# Mutating a nanobody against the RNA-binding protein KhpA

The surface of bacterial KhpA covered by this nanobody consists mainly of two helices and an adjoining loop. It presents aromatic and aliphatic side chains bordered by polar ones. All structures and binding effects described here were computed, not measured in a laboratory.

Target sequence: MNNTESLLNFLTESLIDNKSKYRVNRLESDNNILYSIQVSKDDLGRVIGKGGKTANAIRSFIYACNRNGKKINIKFEEL

Starting nanobody sequence: EVQLVESGGGLVQPGGSLRLSCAASGGTFSSRFVGWFRQAPGKEREFVAAINVRSGSTAYADSVKGRFTISADNSKNTAYLQMNSLKPEDTAVYYCAKLSSSGGIDWGQGTLVTVSS

In silico complex, binder last:
């Protein structure tokens, strides 16, 4: 597990109640990394937050980690 | 609005130790997450360590595991980074950051750590 994924797991797991319905999928290309974060329906609202503010804060921490200059995209969705 | 002030940086020899502090002022210390990041000259900013100040759970970059320890004292609105077994590669400006109550990030101004003979 790389440093970016470790931080993402740490932030997301700290916000969710149902850890058994939590999965991170990583798709990497030459210039991009996509993290697909799947959580329970009830946890999705907590992770996104009002107006998307929580999700944007998570993205901001992750964007502070530059992995080989690749662009990082994060989406949050229901498992 | 919360202000973050880093302190504790300086010049240290390889193998030495430093303790960085990140003090929050001007508001209630209500953040769940505090993190340390660093940026060496000519390099991109990288993650160092993070703590969930409510649970005490931590995460570390692989390059610092076993050498650095993040902690927090909620009664003092302060997070700490204990840096042991320092290497020249740890030379960087170290920034603390926390999630604000509004969902954004509050950044400190940074403190310089130089590890050199």
């Amino acid at each position: 597990m790389n440093n970016t994924e470790s931080l993402l797991n740490f932030l997301t797991e700290s916000l969710i109640d149902n850890k058994s319905k939590y999965r991170v999928n990583r798709l990497e290309s030459d210039n991009n990394i996509l993290y697909s974060i799947q959580v329970s329906k009830d946890d999705l609202g907590r992770v996104i937050g009002k107006g998307g503010k929580t999700a944007n804060a998570i993205r901001s921490f992750i964007y502070a980690c530059n992995r080989n200059g690749k662009k990082i995209n994060i989406k949050f969705e229901e498992l | 609005e919360v202000q973050l002030v880093e302190s504790g940086g300086g010049l240290v020899q390889p193998g030495g130790s430093l303790r960085l502090s990140c003090a929050a002022s001007g508001g209630t210390f209500s953040s769940r997450f505090v993190g340390w990041f660093r940026q060496a000259p000519g390099k991109e900013r990288e993650f160092v360590a993070a703590i969930n100040v409510r649970s005490g759970s931590t995460a570390y970059a692989d390059s610092v595991k076993g050498r650095f320890t993040i902690s927090a004292d909620n009664s003092k609105n302060t997070a700490y980074l204990q840096m042991n077994s320092l290497k020249p590669e740890d030379t960087a400006v170290y920034y603390c950051a926390k999630l604000s109550s509004s969902g954004g990030i509050d950044w400190g101004q940074g403190t310089l750590v130089t590890v050199s003979s």

Residues are numbered sequentially along each chain, not by an antibody numbering scheme. In the starting model, the binder's F33, in CDR1, lay against target F10, L11, S14 and L15 on one helix. Binder L99 and I105, in CDR3, met the other helix around target F61. Each mutant was made from, and compared with, the best design so far.

## V34L + I105V

The predicted verdict on V34L + I105V was a gain in affinity. In CDR1, V34 had made no stable contact, whereas the longer leucine just reached target F61. In CDR3, valine kept isoleucine's contacts with target S60 and F61 despite being one carbon smaller. Framework E44 also gained a hydrogen bond to the backbone of target R67. Neither mutation could be credited alone, and both were carried forward.

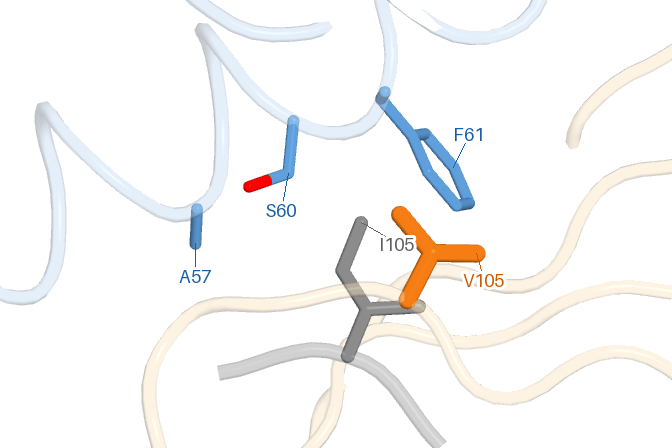
I105V beside target A57, S60 and F61, with the old side chain in gray, the new one in orange and target residues in blue. The close-ups each come from a single predicted structure, whose polar contacts are dashed; the text follows the consensus of the predictions, so the two can differ.

## I51H + K98N

In the presence of I51H + K98N, predicted binding was diminished. Position 51 in CDR2 grazed target F10 both before and after, as position 98 in CDR3 did target F61. These contacts did not explain the loss, and the pair was discarded.

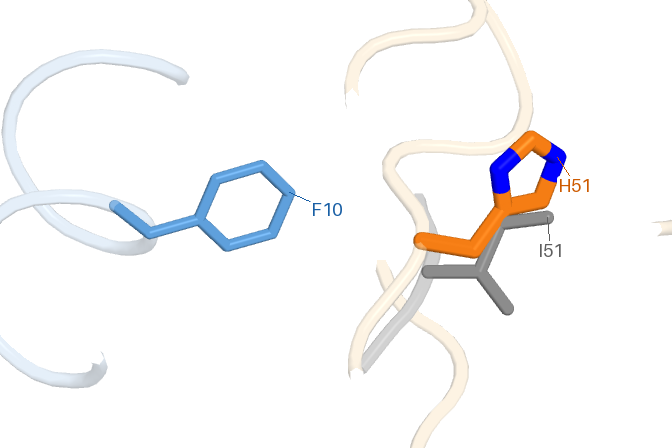
I51H near target F10.

## A97V

The binder bearing A97V was predicted to bind far worse than the best design so far. A97, at the base of CDR3, had lightly touched target F61; with valine, the complex could not be modelled reliably. A branched side chain may have been too bulky here, though no dependable structure could show it. Alanine was retained.

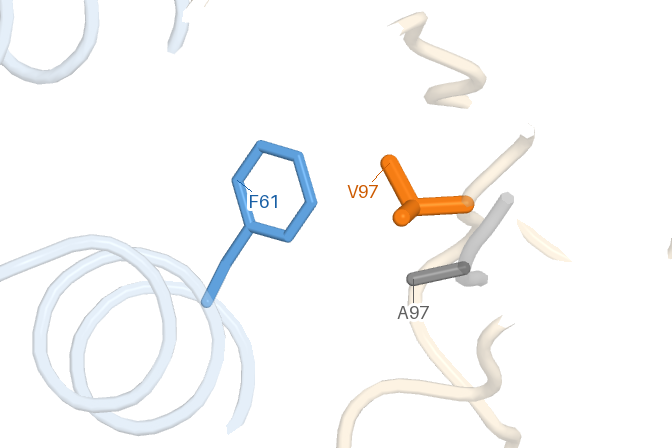
A97V near target F61.

## L99T

L99T, within CDR3, favored binding in the prediction. Threonine kept leucine's contacts with target A57 and F61, while binder R32 gained contact with target L15 and binder F37 with target L7. Threonine is shorter and more polar but still offers a methyl group for packing, so it may have let the surfaces settle closer together. L99T was carried forward.

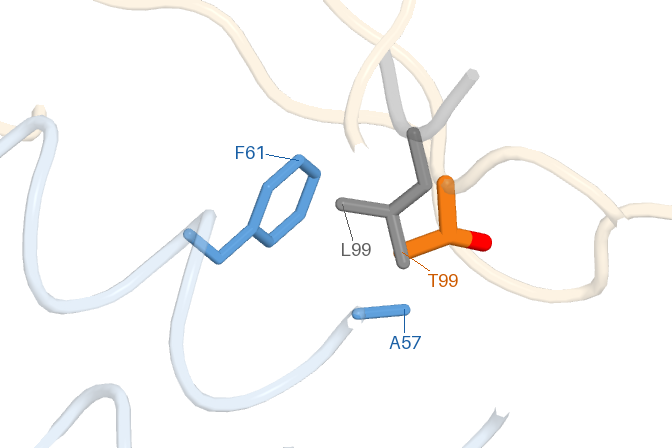
L99T beside target A57 and F61.

## R32L

For R32L, the computed result was no real change in affinity. Leucine lay against target L15 as this CDR1 arginine had, suggesting that the contact needed no positive charge. Binder A97 gained packing against target F61, while binder F33 lost it against target S14. Arginine stayed.

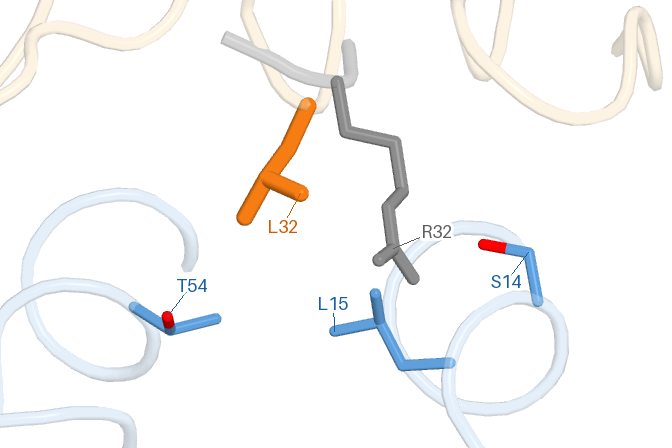
R32L with target S14, L15 and T54.

## S55N

With S55N, modelled binding appeared unaffected. The CDR2 serine had no lasting contact, and the longer asparagine only brushed target S14. Meanwhile, binder S57 lost its contact with target F10. The mutation was not kept.

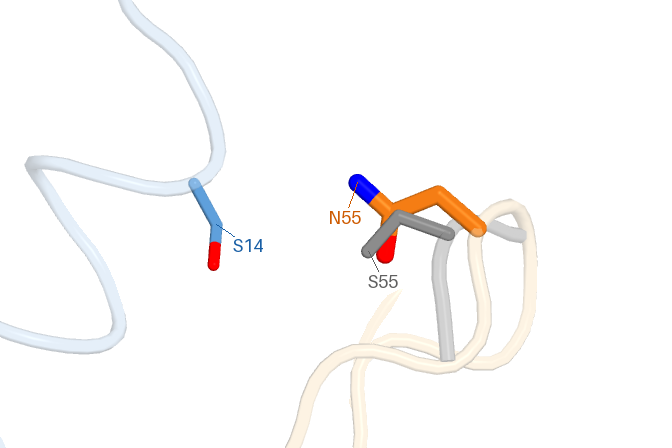
S55N near target S14.

## V53T

The V53T mutant was expected to bind about as well as the best design so far. Threonine resembles valine in shape, with a hydroxyl replacing a methyl. Neither engaged the target consistently from this CDR2 position, so the added polarity probably mattered little. Valine remained.

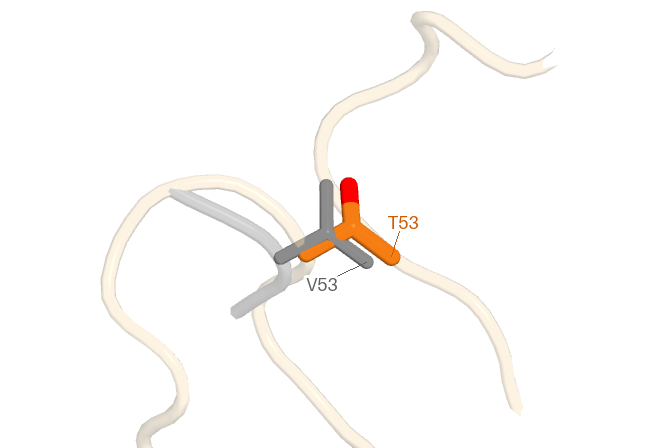
V53T, with no target residue close enough to be drawn.

## F29I

F29I, in CDR1, had a neutral influence on predicted binding. Neither the aromatic ring nor its branched replacement held a contact with KhpA, and the mutation was set aside.

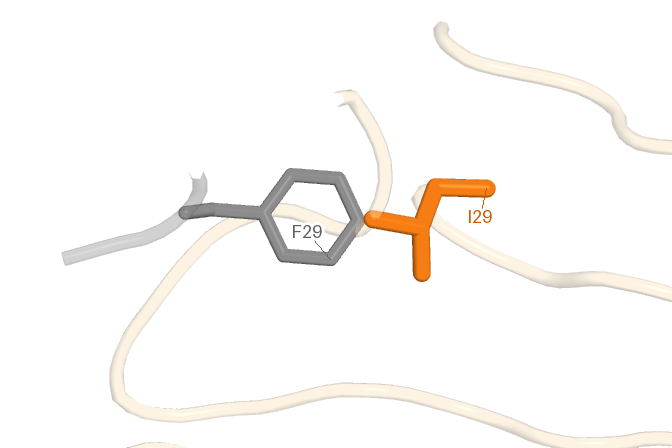
F29I, with the old binder laid onto the new pose and no target residue close enough to be drawn.

## V105L

The prediction for V105L was essentially unchanged affinity. Leucine met target S60 and F61 just as valine had, so its extra carbon brought no evident benefit. The backbone of binder S101 gained a hydrogen bond to target K53, but binder F37 lost contact with target L7. Valine was kept for the next mutant.

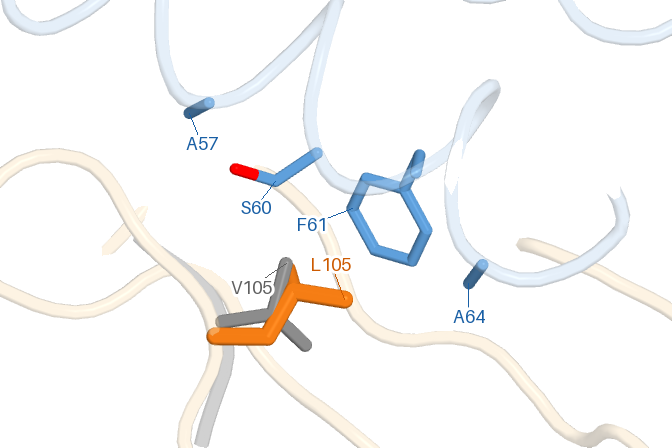
V105L with target A57, S60, F61 and A64.

## V105A

In the presence of V105A, computed binding was enhanced. Alanine gave up the contact with target S60 but still rested against F61, and binder A97 now packed against that ring too. Trimming the side chain to a methyl may have let the base of CDR3 move closer. Size was not the whole explanation, however, since leucine and valine had performed alike. V105A was carried forward.

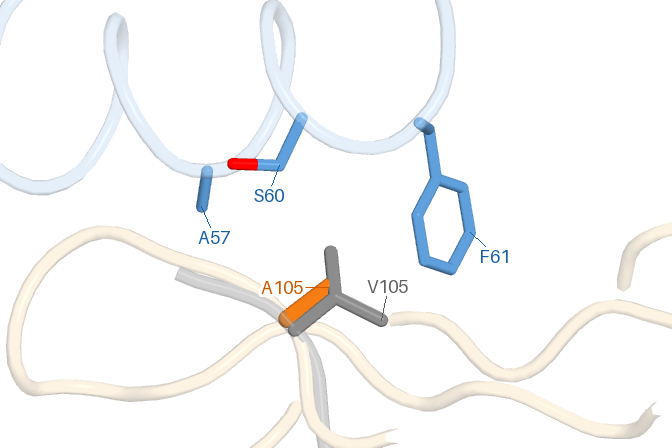
V105A with target A57, S60 and F61.

## G104Y

The binder bearing G104Y was predicted to hold the target less well than the best design so far. This CDR3 glycine had skimmed target N56, A57 and S60, whereas tyrosine retained only a light touch on S60. Glycine's lack of a side chain probably let the loop lie close to the helix, and it was retained.

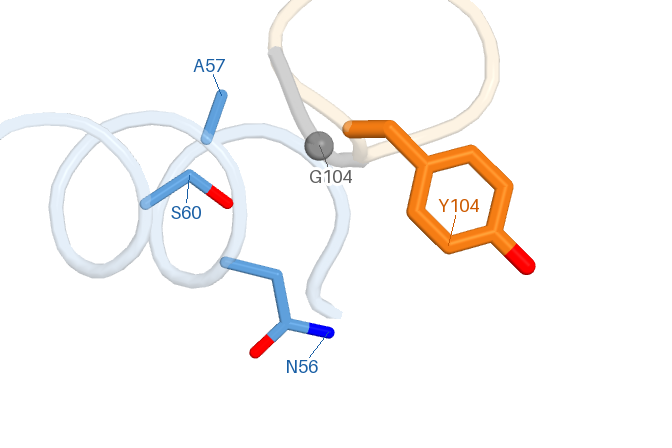
G104Y with target N56, A57 and S60.

## S31T

S31T, within CDR1, neither favored nor disfavored predicted binding. Neither residue made a persistent contact, so the added methyl apparently found nothing to pack against. Serine stayed.

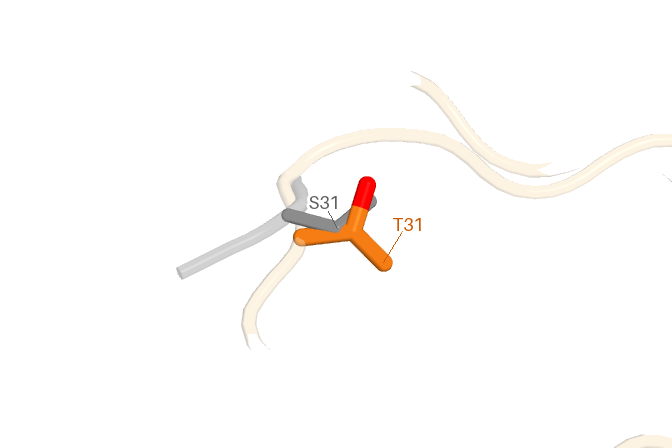
S31T, with no target residue close enough to be drawn.

## V53T with A105 in place

Tried again in the design containing A105, V53T made no real difference to predicted affinity. Position 53 still had no regular partner on the target, and the mutation was again left out.

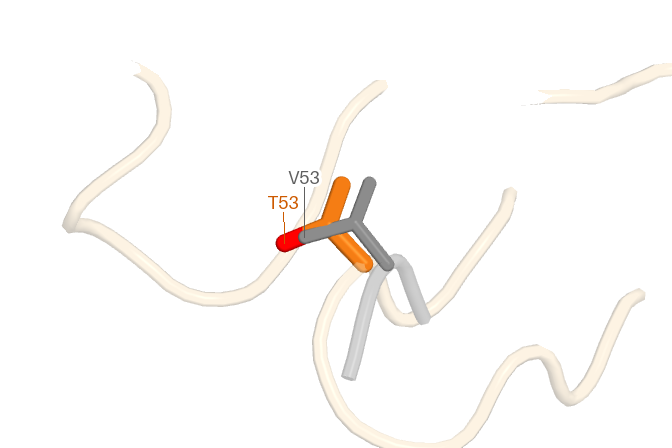
V53T in the A105 background, with no target residue close enough to be drawn.

## F33L + I51Y

With F33L + I51Y, modelled binding was greatly diminished. The F33 ring had spanned target F10, L11, S14 and L15, but leucine reached only L11. Tyrosine at 51, like isoleucine, merely grazed target F10. Binder N52 recovered a hydrogen bond to target S14 seen in the starting design. Loss of the broad aromatic contact was the likelier cause, although neither mutation was tested alone. Both were discarded.

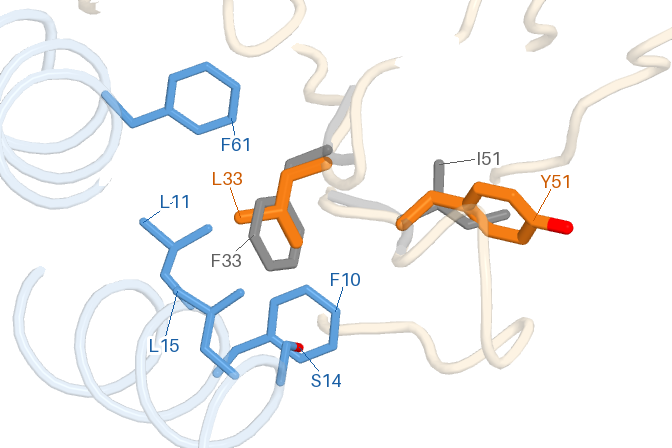
F33L + I51Y with target F10, L11, S14, L15 and F61.

## G103L

The G103L mutant was expected to bind much more weakly than the best design so far. Glycine had made glancing contacts with target K53 and A57, which leucine lost. Glycine permits backbone angles that other residues resist, so the substitution may have reshaped CDR3 or pushed it off the helix. It was not kept.

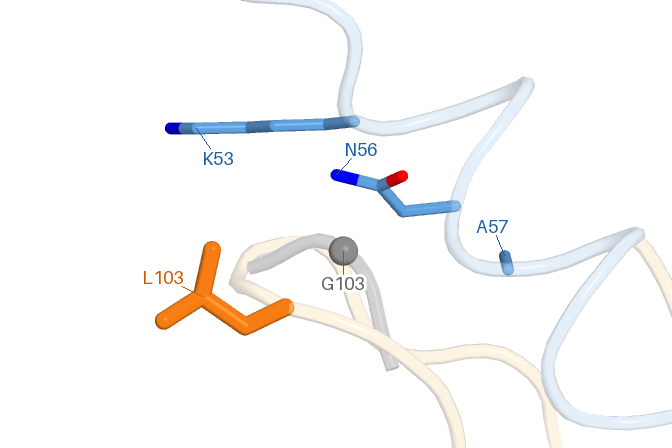
G103L with target K53, N56 and A57.

## R32L with A105 in place

In the newer background, R32L had a neutral influence on computed binding. This time leucine met target T54 instead of arginine's partner, L15. Binder F33 exchanged its contact with target S14 for one with F61, and binder N52 formed a hydrogen bond to S14. The rearrangement brought no net advantage, so arginine remained.

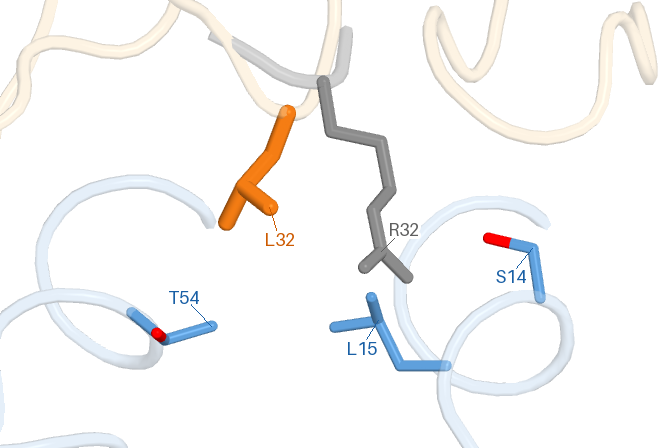
R32L in the A105 background, with target S14, L15 and T54.

## The resulting design

The best design differed from the start by V34L + L99T + I105A. It was predicted to bind far better, and its interface was modelled with confidence.

Final nanobody sequence: EVQLVESGGGLVQPGGSLRLSCAASGGTFSSRFLGWFRQAPGKEREFVAAINVRSGSTAYADSVKGRFTISADNSKNTAYLQMNSLKPEDTAVYYCAKTSSSGGADWGQGTLVTVSS

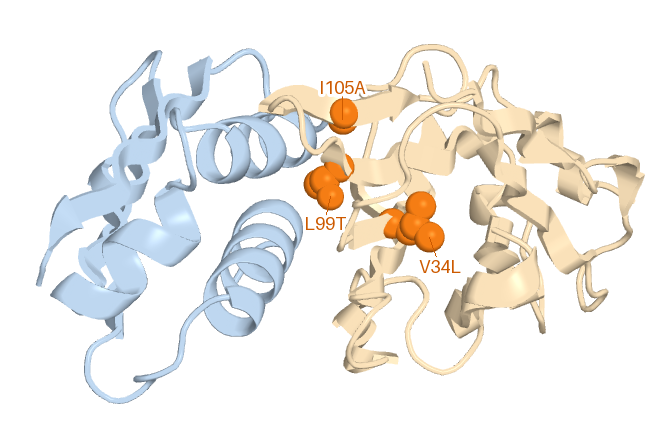
The whole final complex, with the target in pale blue, the binder in pale orange and side chains that differ from the start as orange spheres.

## What KhpA wants from a binder

The predictions favored compact side chains around target F61: alanine at binder positions 97 and 105, and threonine at 99. They also favored keeping glycine at 103 and 104, beside the same helix. On the other helix, binder F33 supplied a broad aromatic contact, while the small CDR2 residues A50, S57 and A59 lay against target F10.

The framework completed the modelled interface, although it was never mutated. The aromatic F37, F47 and W107 together covered target L7, F61, A64 and C65. At the edges, binder E44 hydrogen-bonded to the backbone of target R67, N68 and G69, and binder D62 made a backbone hydrogen bond with target N3.

The substitutions tried at binder positions 29, 31, 32, 53 and 55 made little predicted difference. The predictions argued against added bulk at 97, 103 and 104 and, less certainly because the mutations came in pairs, against replacing F33, I51 or K98.